# Editing an antibody Fv against the SH3 domain of human peripheral-type benzodiazepine receptor-associated protein 1

Target (residues unprefixed): LPVRIFVALFDYDPVSMSPNPDAGEEELPFREGQILKVFGDKDADGFYQGEGGGRTGYIPCNMVAEVAV

Starting Fv (H: heavy, L: light, each numbered sequentially): VH: EVQLVQSGAEVKKPGASVKVSCKASGYSFTDDLIHWVRQAPGQGLEWIGGILPIFGATKYRQKFQGRVTMTADTSTSTVYMELSSLRSEDTAVYYCARALRDEGGTLPFGGFDVWGQGTLVTVSS VL: DVQVTQSPSSLSASVGDRVTITCRSSQSVSELLGKNLLSWYLHKPGKAPQLLIYEVSNRASGVPDRFSGSGSGTDFTLTISSLQPEDFATYYCMQDFLPSATFGQGTKVEIK

Predicted starting complex, target first:
Amino acid sequence: LPVRIFVALFDYDPVSMSPNPDAGEEELPFREGQILKVFGDKDADGFYQGEGGGRTGYIPCNMVAEVAV
Amino acid sequence: EVQLVQSGAEVKKPGASVKVSCKASGYSFTDDLIHWVRQAPGQGLEWIGGILPIFGATKYRQKFQGRVTMTADTSTSTVYMELSSLRSEDTAVYYCARALRDEGGTLPFGGFDVWGQGTLVTVSS
Amino acid sequence: DVQVTQSPSSLSASVGDRVTITCRSSQSVSELLGKNLLSWYLHKPGKAPQLLIYEVSNRASGVPDRFSGSGSGTDFTLTISSLQPEDFATYYCMQDFLPSATFGQGTKVEIK
């Protein structure tokens, strides 16, 4: 899968913020301004798979923006 | 067909709080950033902050940090802006606005393409 | 914070004149995202602002082609090629520095 670089637009704490009840195990937490690695394209639910801070998880597409290289 | 409809005018005393609502219709509410902008008499437009309703994620202009709270109720497609510790200089027309976003939601926000009709908040002693 | 400065603060012009308004941002935002998130708005008393131009040069839906935007880096221009009576308004530029936004101070266009 191609690696893409994104920046977080907001702080995201999936436990407190996600409507998904399993978010704490599946979704990646991050801080505004954090650089995230994204693998491939977003899925049908609007999530990327990615990595940040030594963790992997799902990233909501509307919380991040792709960095131009 | 896309509309943002705001609550009616408010008159408040200094030190009070005001909560203005902005109800969206005609589009998928939860995925778009909603901004709040005000204009005081004789002044220009001033950005207050924005909210991404699906997550309740907010960003406020530093000037308002600590006095403003933005929330969303996704079941009613409504966002709220509450401004506390009101002063006379908070007298203004308050607008909500939707930021443009490309289809698919992968690109940065564009301009504010849909605006509410405005809510006059008057703070007087 | 990004600072956004418009000039002039006001101008008077006749119907049919070419009008140019400039906007200077204290910081360029285009390099990180590959986009310039600079937009222009028209605002009349008693009405909500109306989006004219987004991403520097794109006209919003329904905006007449006499309105055009240009610029790069930190310097941007709104041009009205032939001023019409309905164009009497105050114009604002706005820099979106995701998710934060900053408006210019405004330019009042008065028709002689």

None of these antibodies was made or assayed; all structures and binding effects are predictions.

## H:Gly56Asp/H:Thr58Pro/L:Pro99Leu

In CDR-H2, H:Gly56 had no stable contact and H:Thr58 grazed the target's Phe10, which L:Pro99 of CDR-L3 packed against. The mutant was probably disfavored by the calculation, so the starting Fv remained the current lead. L:Leu99 reached both Leu9 and Phe10, but H:Ala57 lost Met63. Replacing a flexible glycine and adding a proline on either side of H:Ala57 may have strained that loop.

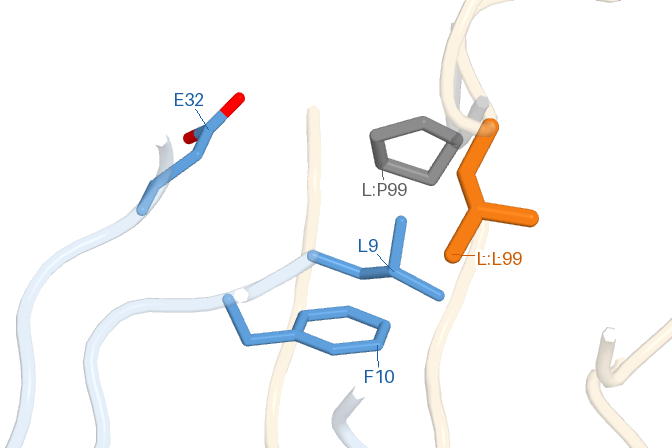
L:Pro99Leu near Leu9, Phe10 and Glu32, with the old side chain gray, the new one orange and target residues blue. In every panel, a dashed line is a polar contact in that particular model; the description keeps to bonds found in a majority of the models.

## H:Leu33Ile/H:Phe55Ile/H:Lys59Arg

H:Leu33 of CDR-H1 brushed Phe10. In CDR-H2, H:Phe55 lay against Tyr12, Met17, Ser18, Pro19, Pro60 and Met63, and H:Lys59 formed a salt bridge with Glu32. These edits were predicted to be strongly deleterious. No reliable binding pose emerged, though losing the ring from that largely hydrophobic patch is a plausible cause.

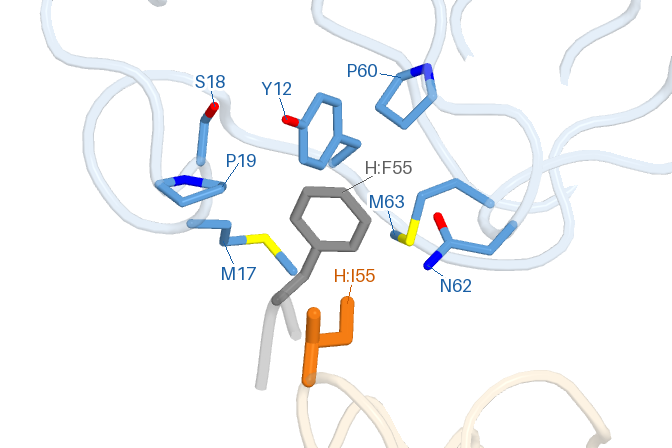
H:Phe55Ile amid Tyr12, Met17, Pro19, Pro60 and Met63.

## H:Asp31Ser/H:Lys59Trp/H:Thr106Asp

H:Asp31 of CDR-H1 skimmed Asn62, H:Lys59 paired with Glu32, and H:Thr106 of CDR-H3 grazed Lys42 and Tyr48. The combination was computed to be highly unfavorable, and the antibody could not be placed with confidence. Tryptophan cannot form the salt bridge, which may have contributed.

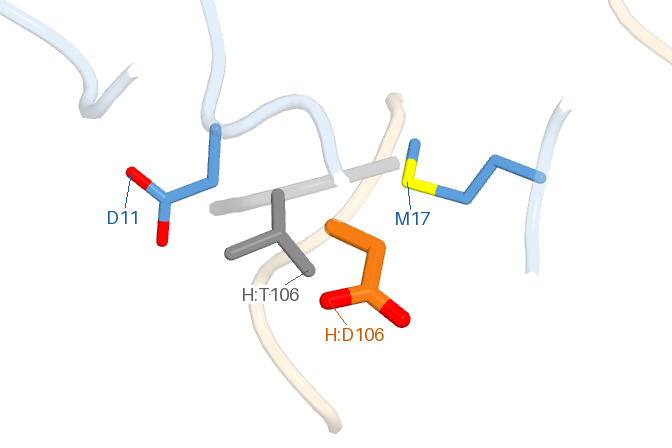
H:Thr106Asp with Asp11 and Met17, the old binder laid onto the new pose.

## H:Phe29Ile/L:Lys35Tyr

Neither H:Phe29 in CDR-H1 nor L:Lys35 in CDR-L1 touched the target consistently. The pair was predicted to be roughly neutral and was not kept. L:Tyr35 hydrogen-bonded to the Glu66 backbone and rested on Glu66 and Ala68, while L:Leu32 lost its packing with Val67 and its backbone bond to Ala68. Gains and losses may have cancelled.

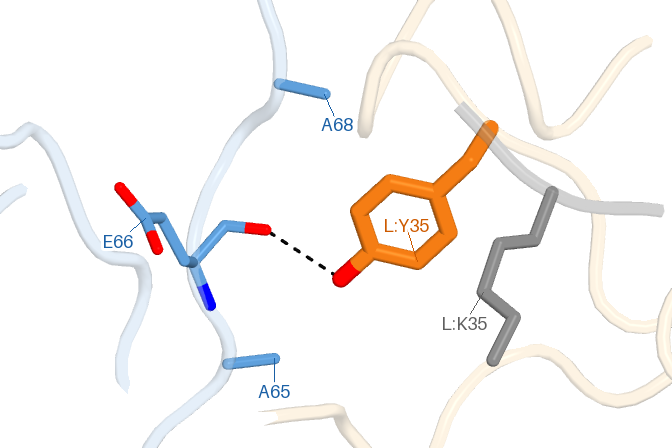
L:Lys35Tyr beside Ala65, Glu66 and Ala68.

## H:Phe109Trp/L:Lys35Tyr/L:Pro99Val

H:Phe109 in CDR-H3 and L:Lys35 lacked stable contacts, while L:Pro99 sat on Phe10. The calculation favored this mutant, which became the current lead.

H:Trp109 packed against Asn62, L:Tyr35 bonded to the Glu66 backbone, and L:Val99 covered Leu9 and Phe10. The backbone bond to Ala68 passed from L:Leu32 to L:Leu33. The larger ring, new hydroxyl and broader hydrophobic contact could all have helped, but no edit was isolated.

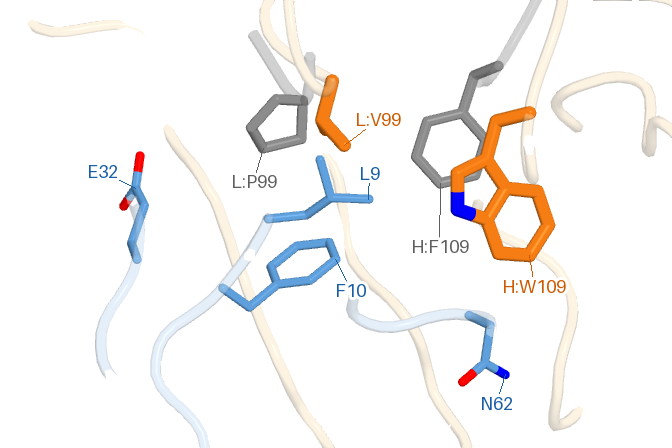
L:Pro99Val/H:Phe109Trp with Leu9, Phe10, Glu32 and Asn62.

## H:Phe29Leu/H:Ile34Met/L:Leu37Phe

The three original residues, in CDR-H1 and CDR-L1, made no lasting target contact. Replacing them was computed to be unfavorable relative to the current lead. The new side chains made none either, but H:Trp109 lost Asn62 and H:Pro108 shifted from Ala65 to Leu9. Altered packing within the antibody may have moved CDR-H3.

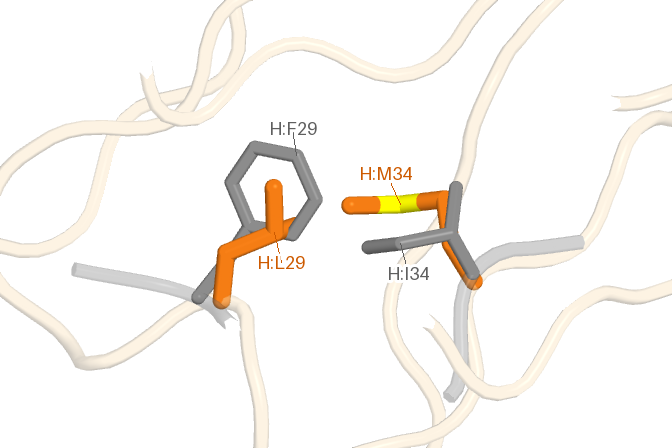
H:Phe29Leu/H:Ile34Met, with no target residue close enough to draw.

## H:Ala57Tyr/H:Thr58Leu/H:Trp109Tyr

H:Ala57 nestled against Phe10 and Met63, H:Thr58 brushed Phe10, and H:Trp109 leaned on Asn62. This mutant was heavily disfavored by the calculation. Without a dependable pose the cause is uncertain, but tyrosine may be too large for the space alanine occupied.

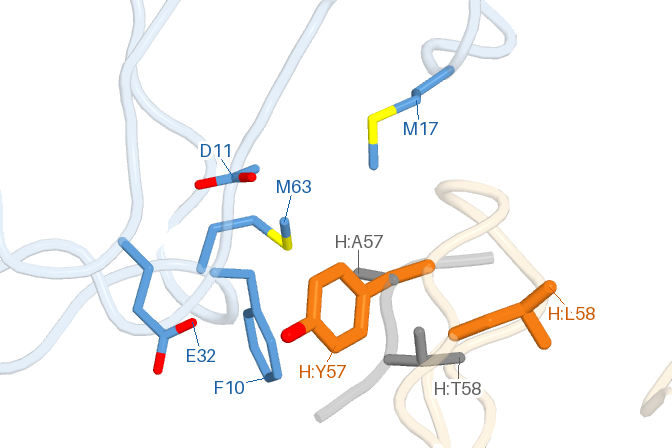
H:Ala57Tyr/H:Thr58Leu near Phe10, Glu32 and Met63.

## H:Pro108Leu/H:Trp109Asp/L:Leu33Tyr

H:Pro108 touched Ala65, H:Trp109 touched Asn62, and L:Leu33 shared a backbone hydrogen bond with Ala68. The edits were predicted to be deleterious. H:Leu108 and L:Tyr33 preserved their contacts, the tyrosine adding Val67, but H:Asp109 fell away from the target and H:Phe55 lost Met17 and Ser18. A small charged side chain probably could not replace tryptophan's broad surface.

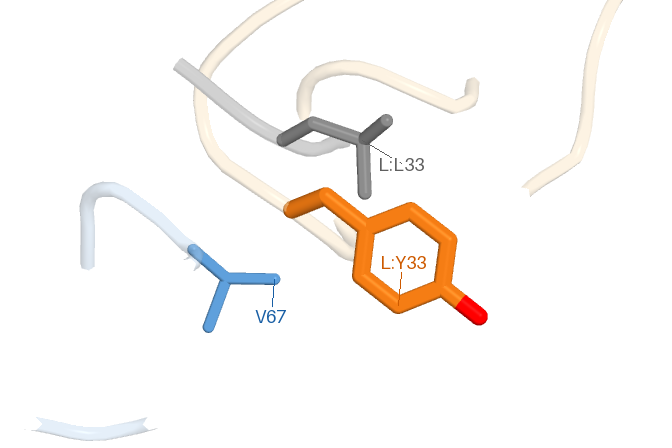
L:Leu33Tyr next to Val67.

## L:Glu31Asn/L:Phe97Glu

L:Glu31 in CDR-L1 and L:Phe97 in CDR-L3 had no regular partner on the target. The mutant was computed to be slightly favorable and took over as the current lead. Neither new residue engaged the target, so the effect was presumably indirect. H:Arg101 gained a hydrogen bond to the Val64 backbone, L:Tyr35 gained one to the Val67 backbone, and L:Leu33 reached Val7, although CDR-L3 lost some packing.

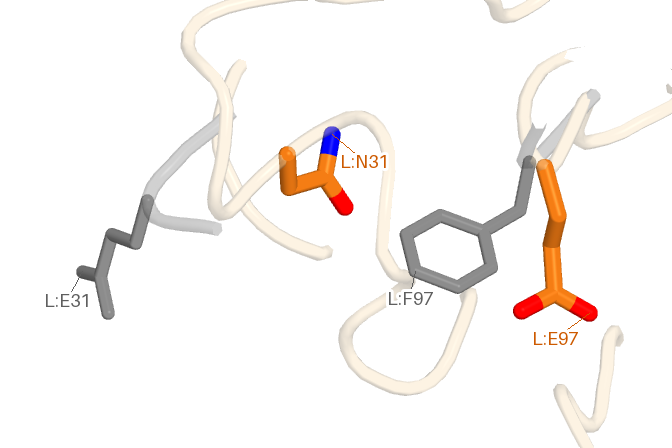
L:Glu31Asn/L:Phe97Glu, the old binder laid onto the new pose, with no target residue in range.

## H:Phe55Leu/H:Gly105Phe

H:Phe55 covered the patch around Tyr12, and H:Gly105 in CDR-H3 lightly touched Lys42, Tyr48 and Cys61. The calculation strongly disfavored the pair. H:Leu55 kept Tyr12, Pro60 and Met63 but lost Met17, Ser18 and Pro19, suggesting that leucine cannot span the patch. The H:Phe105 backbone bonded to Tyr48, yet CDR-H3 lost hydrogen bonds to Lys42, Val64 and Glu66, so either edit could be responsible.

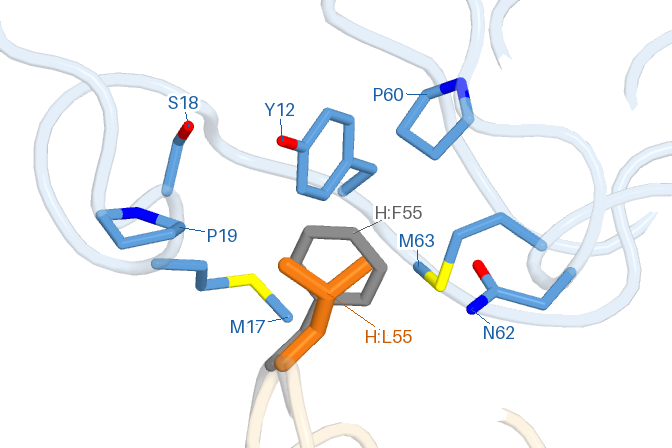
H:Phe55Leu among Tyr12, Met17, Ser18, Pro19, Pro60 and Met63.

## H:Phe29Ile/H:Pro53Thr/L:Asp96Asn

These positions, in CDR-H1, CDR-H2 and CDR-L3, had no persistent target contact. Predicted to be slightly beneficial, the mutant became the current lead. The new residues also stayed off the target, but H:Asp31 hydrogen-bonded to Asn62, L:Leu98 regained Val7, and L:Val99 regained Leu9. Small adjustments in loop shape could explain the gain.

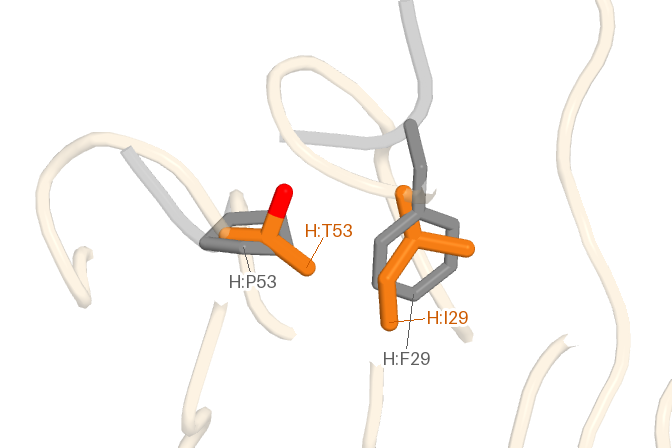
H:Phe29Ile/H:Pro53Thr, with no target residue near enough to show.

## H:Thr106Phe/H:Pro108Phe/L:Leu33Phe

H:Thr106 bonded backbone to backbone with Glu66, and H:Pro108 rested on Ala65. L:Leu33 packed against Val7 and Val67, with backbone bonds to Ala68 and Val69. The three phenylalanines were computed to be very unfavorable.

H:Phe106 only grazed Lys42, H:Phe108 had no stable contact, and L:Phe33 lost the Val69 bond. H:Arg101 also released Val64. The bulky rings likely kept CDR-H3 from lying close along the target's strand.

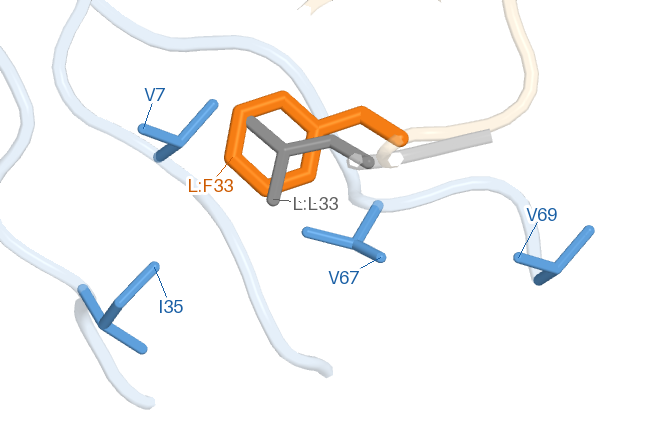
L:Leu33Phe with Val7, Ile35, Val67 and Val69.

## H:Ile54Tyr/L:Tyr35Val

H:Ile54 in CDR-H2 just reached Asn62, while L:Tyr35 bonded to the Glu66 backbone and lay along Glu66, Val67 and Ala68. This pair was predicted to be severely deleterious. H:Tyr54 picked up Pro19, but L:Val35 held nothing, and CDR-H3 lost bonds to Lys42, Asn62 and Val64. Valine lacks tyrosine's reach and hydroxyl, which probably mattered.

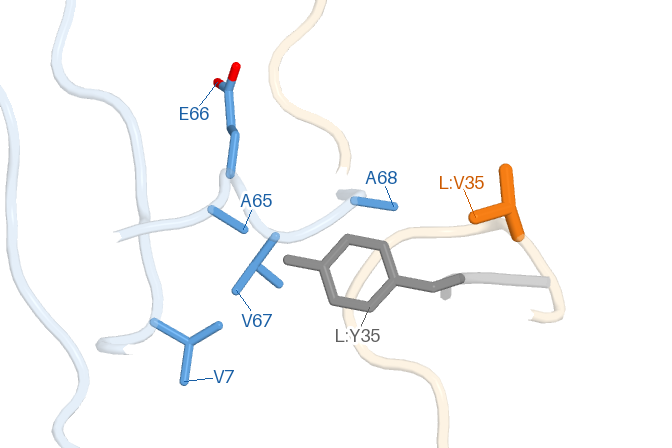
L:Tyr35Val near Ala65, Glu66, Val67 and Ala68.

## H:Phe55Val/H:Thr58Trp/H:Arg101Val

H:Phe55 filled its patch, now including Asn62, H:Thr58 skimmed Phe10, and H:Arg101 in CDR-H3 bonded to the Val64 backbone. The mutant was sharply disfavored by the calculation, leaving the current lead in place. No trustworthy pose was found; the short valines presumably replaced neither the ring's packing nor the arginine's hydrogen bond.

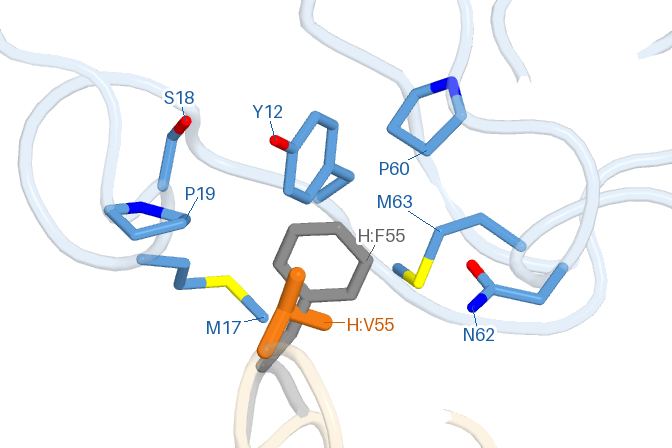
H:Phe55Val amid Tyr12, Pro19, Pro60, Asn62 and Met63.

## The resulting Fv and what the predictions favor

Best design overall: VH: EVQLVQSGAEVKKPGASVKVSCKASGYSITDDLIHWVRQAPGQGLEWIGGILTIFGATKYRQKFQGRVTMTADTSTSTVYMELSSLRSEDTAVYYCARALRDEGGTLPWGGFDVWGQGTLVTVSS VL: DVQVTQSPSSLSASVGDRVTITCRSSQSVSNLLGYNLLSWYLHKPGKAPQLLIYEVSNRASGVPDRFSGSGSGTDFTLTISSLQPEDFATYYCMQNELVSATFGQGTKVEIK

It carried H:Phe29Ile/H:Pro53Thr/H:Phe109Trp and L:Glu31Asn/L:Lys35Tyr/L:Asp96Asn/L:Phe97Glu/L:Pro99Val, and was computed to be far more favorable than the start.

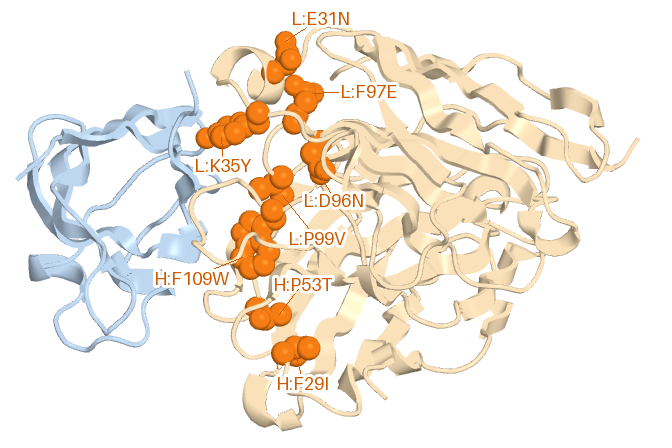
The final complex, target pale blue and binder pale orange, with side chains that differ from the start as orange spheres.

In CDR-H2, the predictions favor the aromatic H:Phe55 across the Tyr12, Pro19 and Pro60 patch, hydrophobic H:Leu52 and small H:Ala57 against Phe10 and Met63, and positively charged H:Lys59 opposite Glu32. Aliphatic L:Leu33, L:Leu98 and L:Val99 suit the nonpolar surface of Val7, Leu9, Phe10 and Val67.

They also favor hydrogen bonds to the target's backbone from Asn62 to Val69. These came from long donor side chains at H:Arg101, H:Trp109 and L:Tyr35, and from the backbones of H:Thr106 and L:Leu33.

Because edits always came in groups, the cautions are inferences. The predictions argue against aliphatic replacements for H:Phe55, short side chains in place of L:Tyr35 or H:Trp109, and bulky rings at H:Ala57, H:Gly105, H:Thr106 or H:Pro108.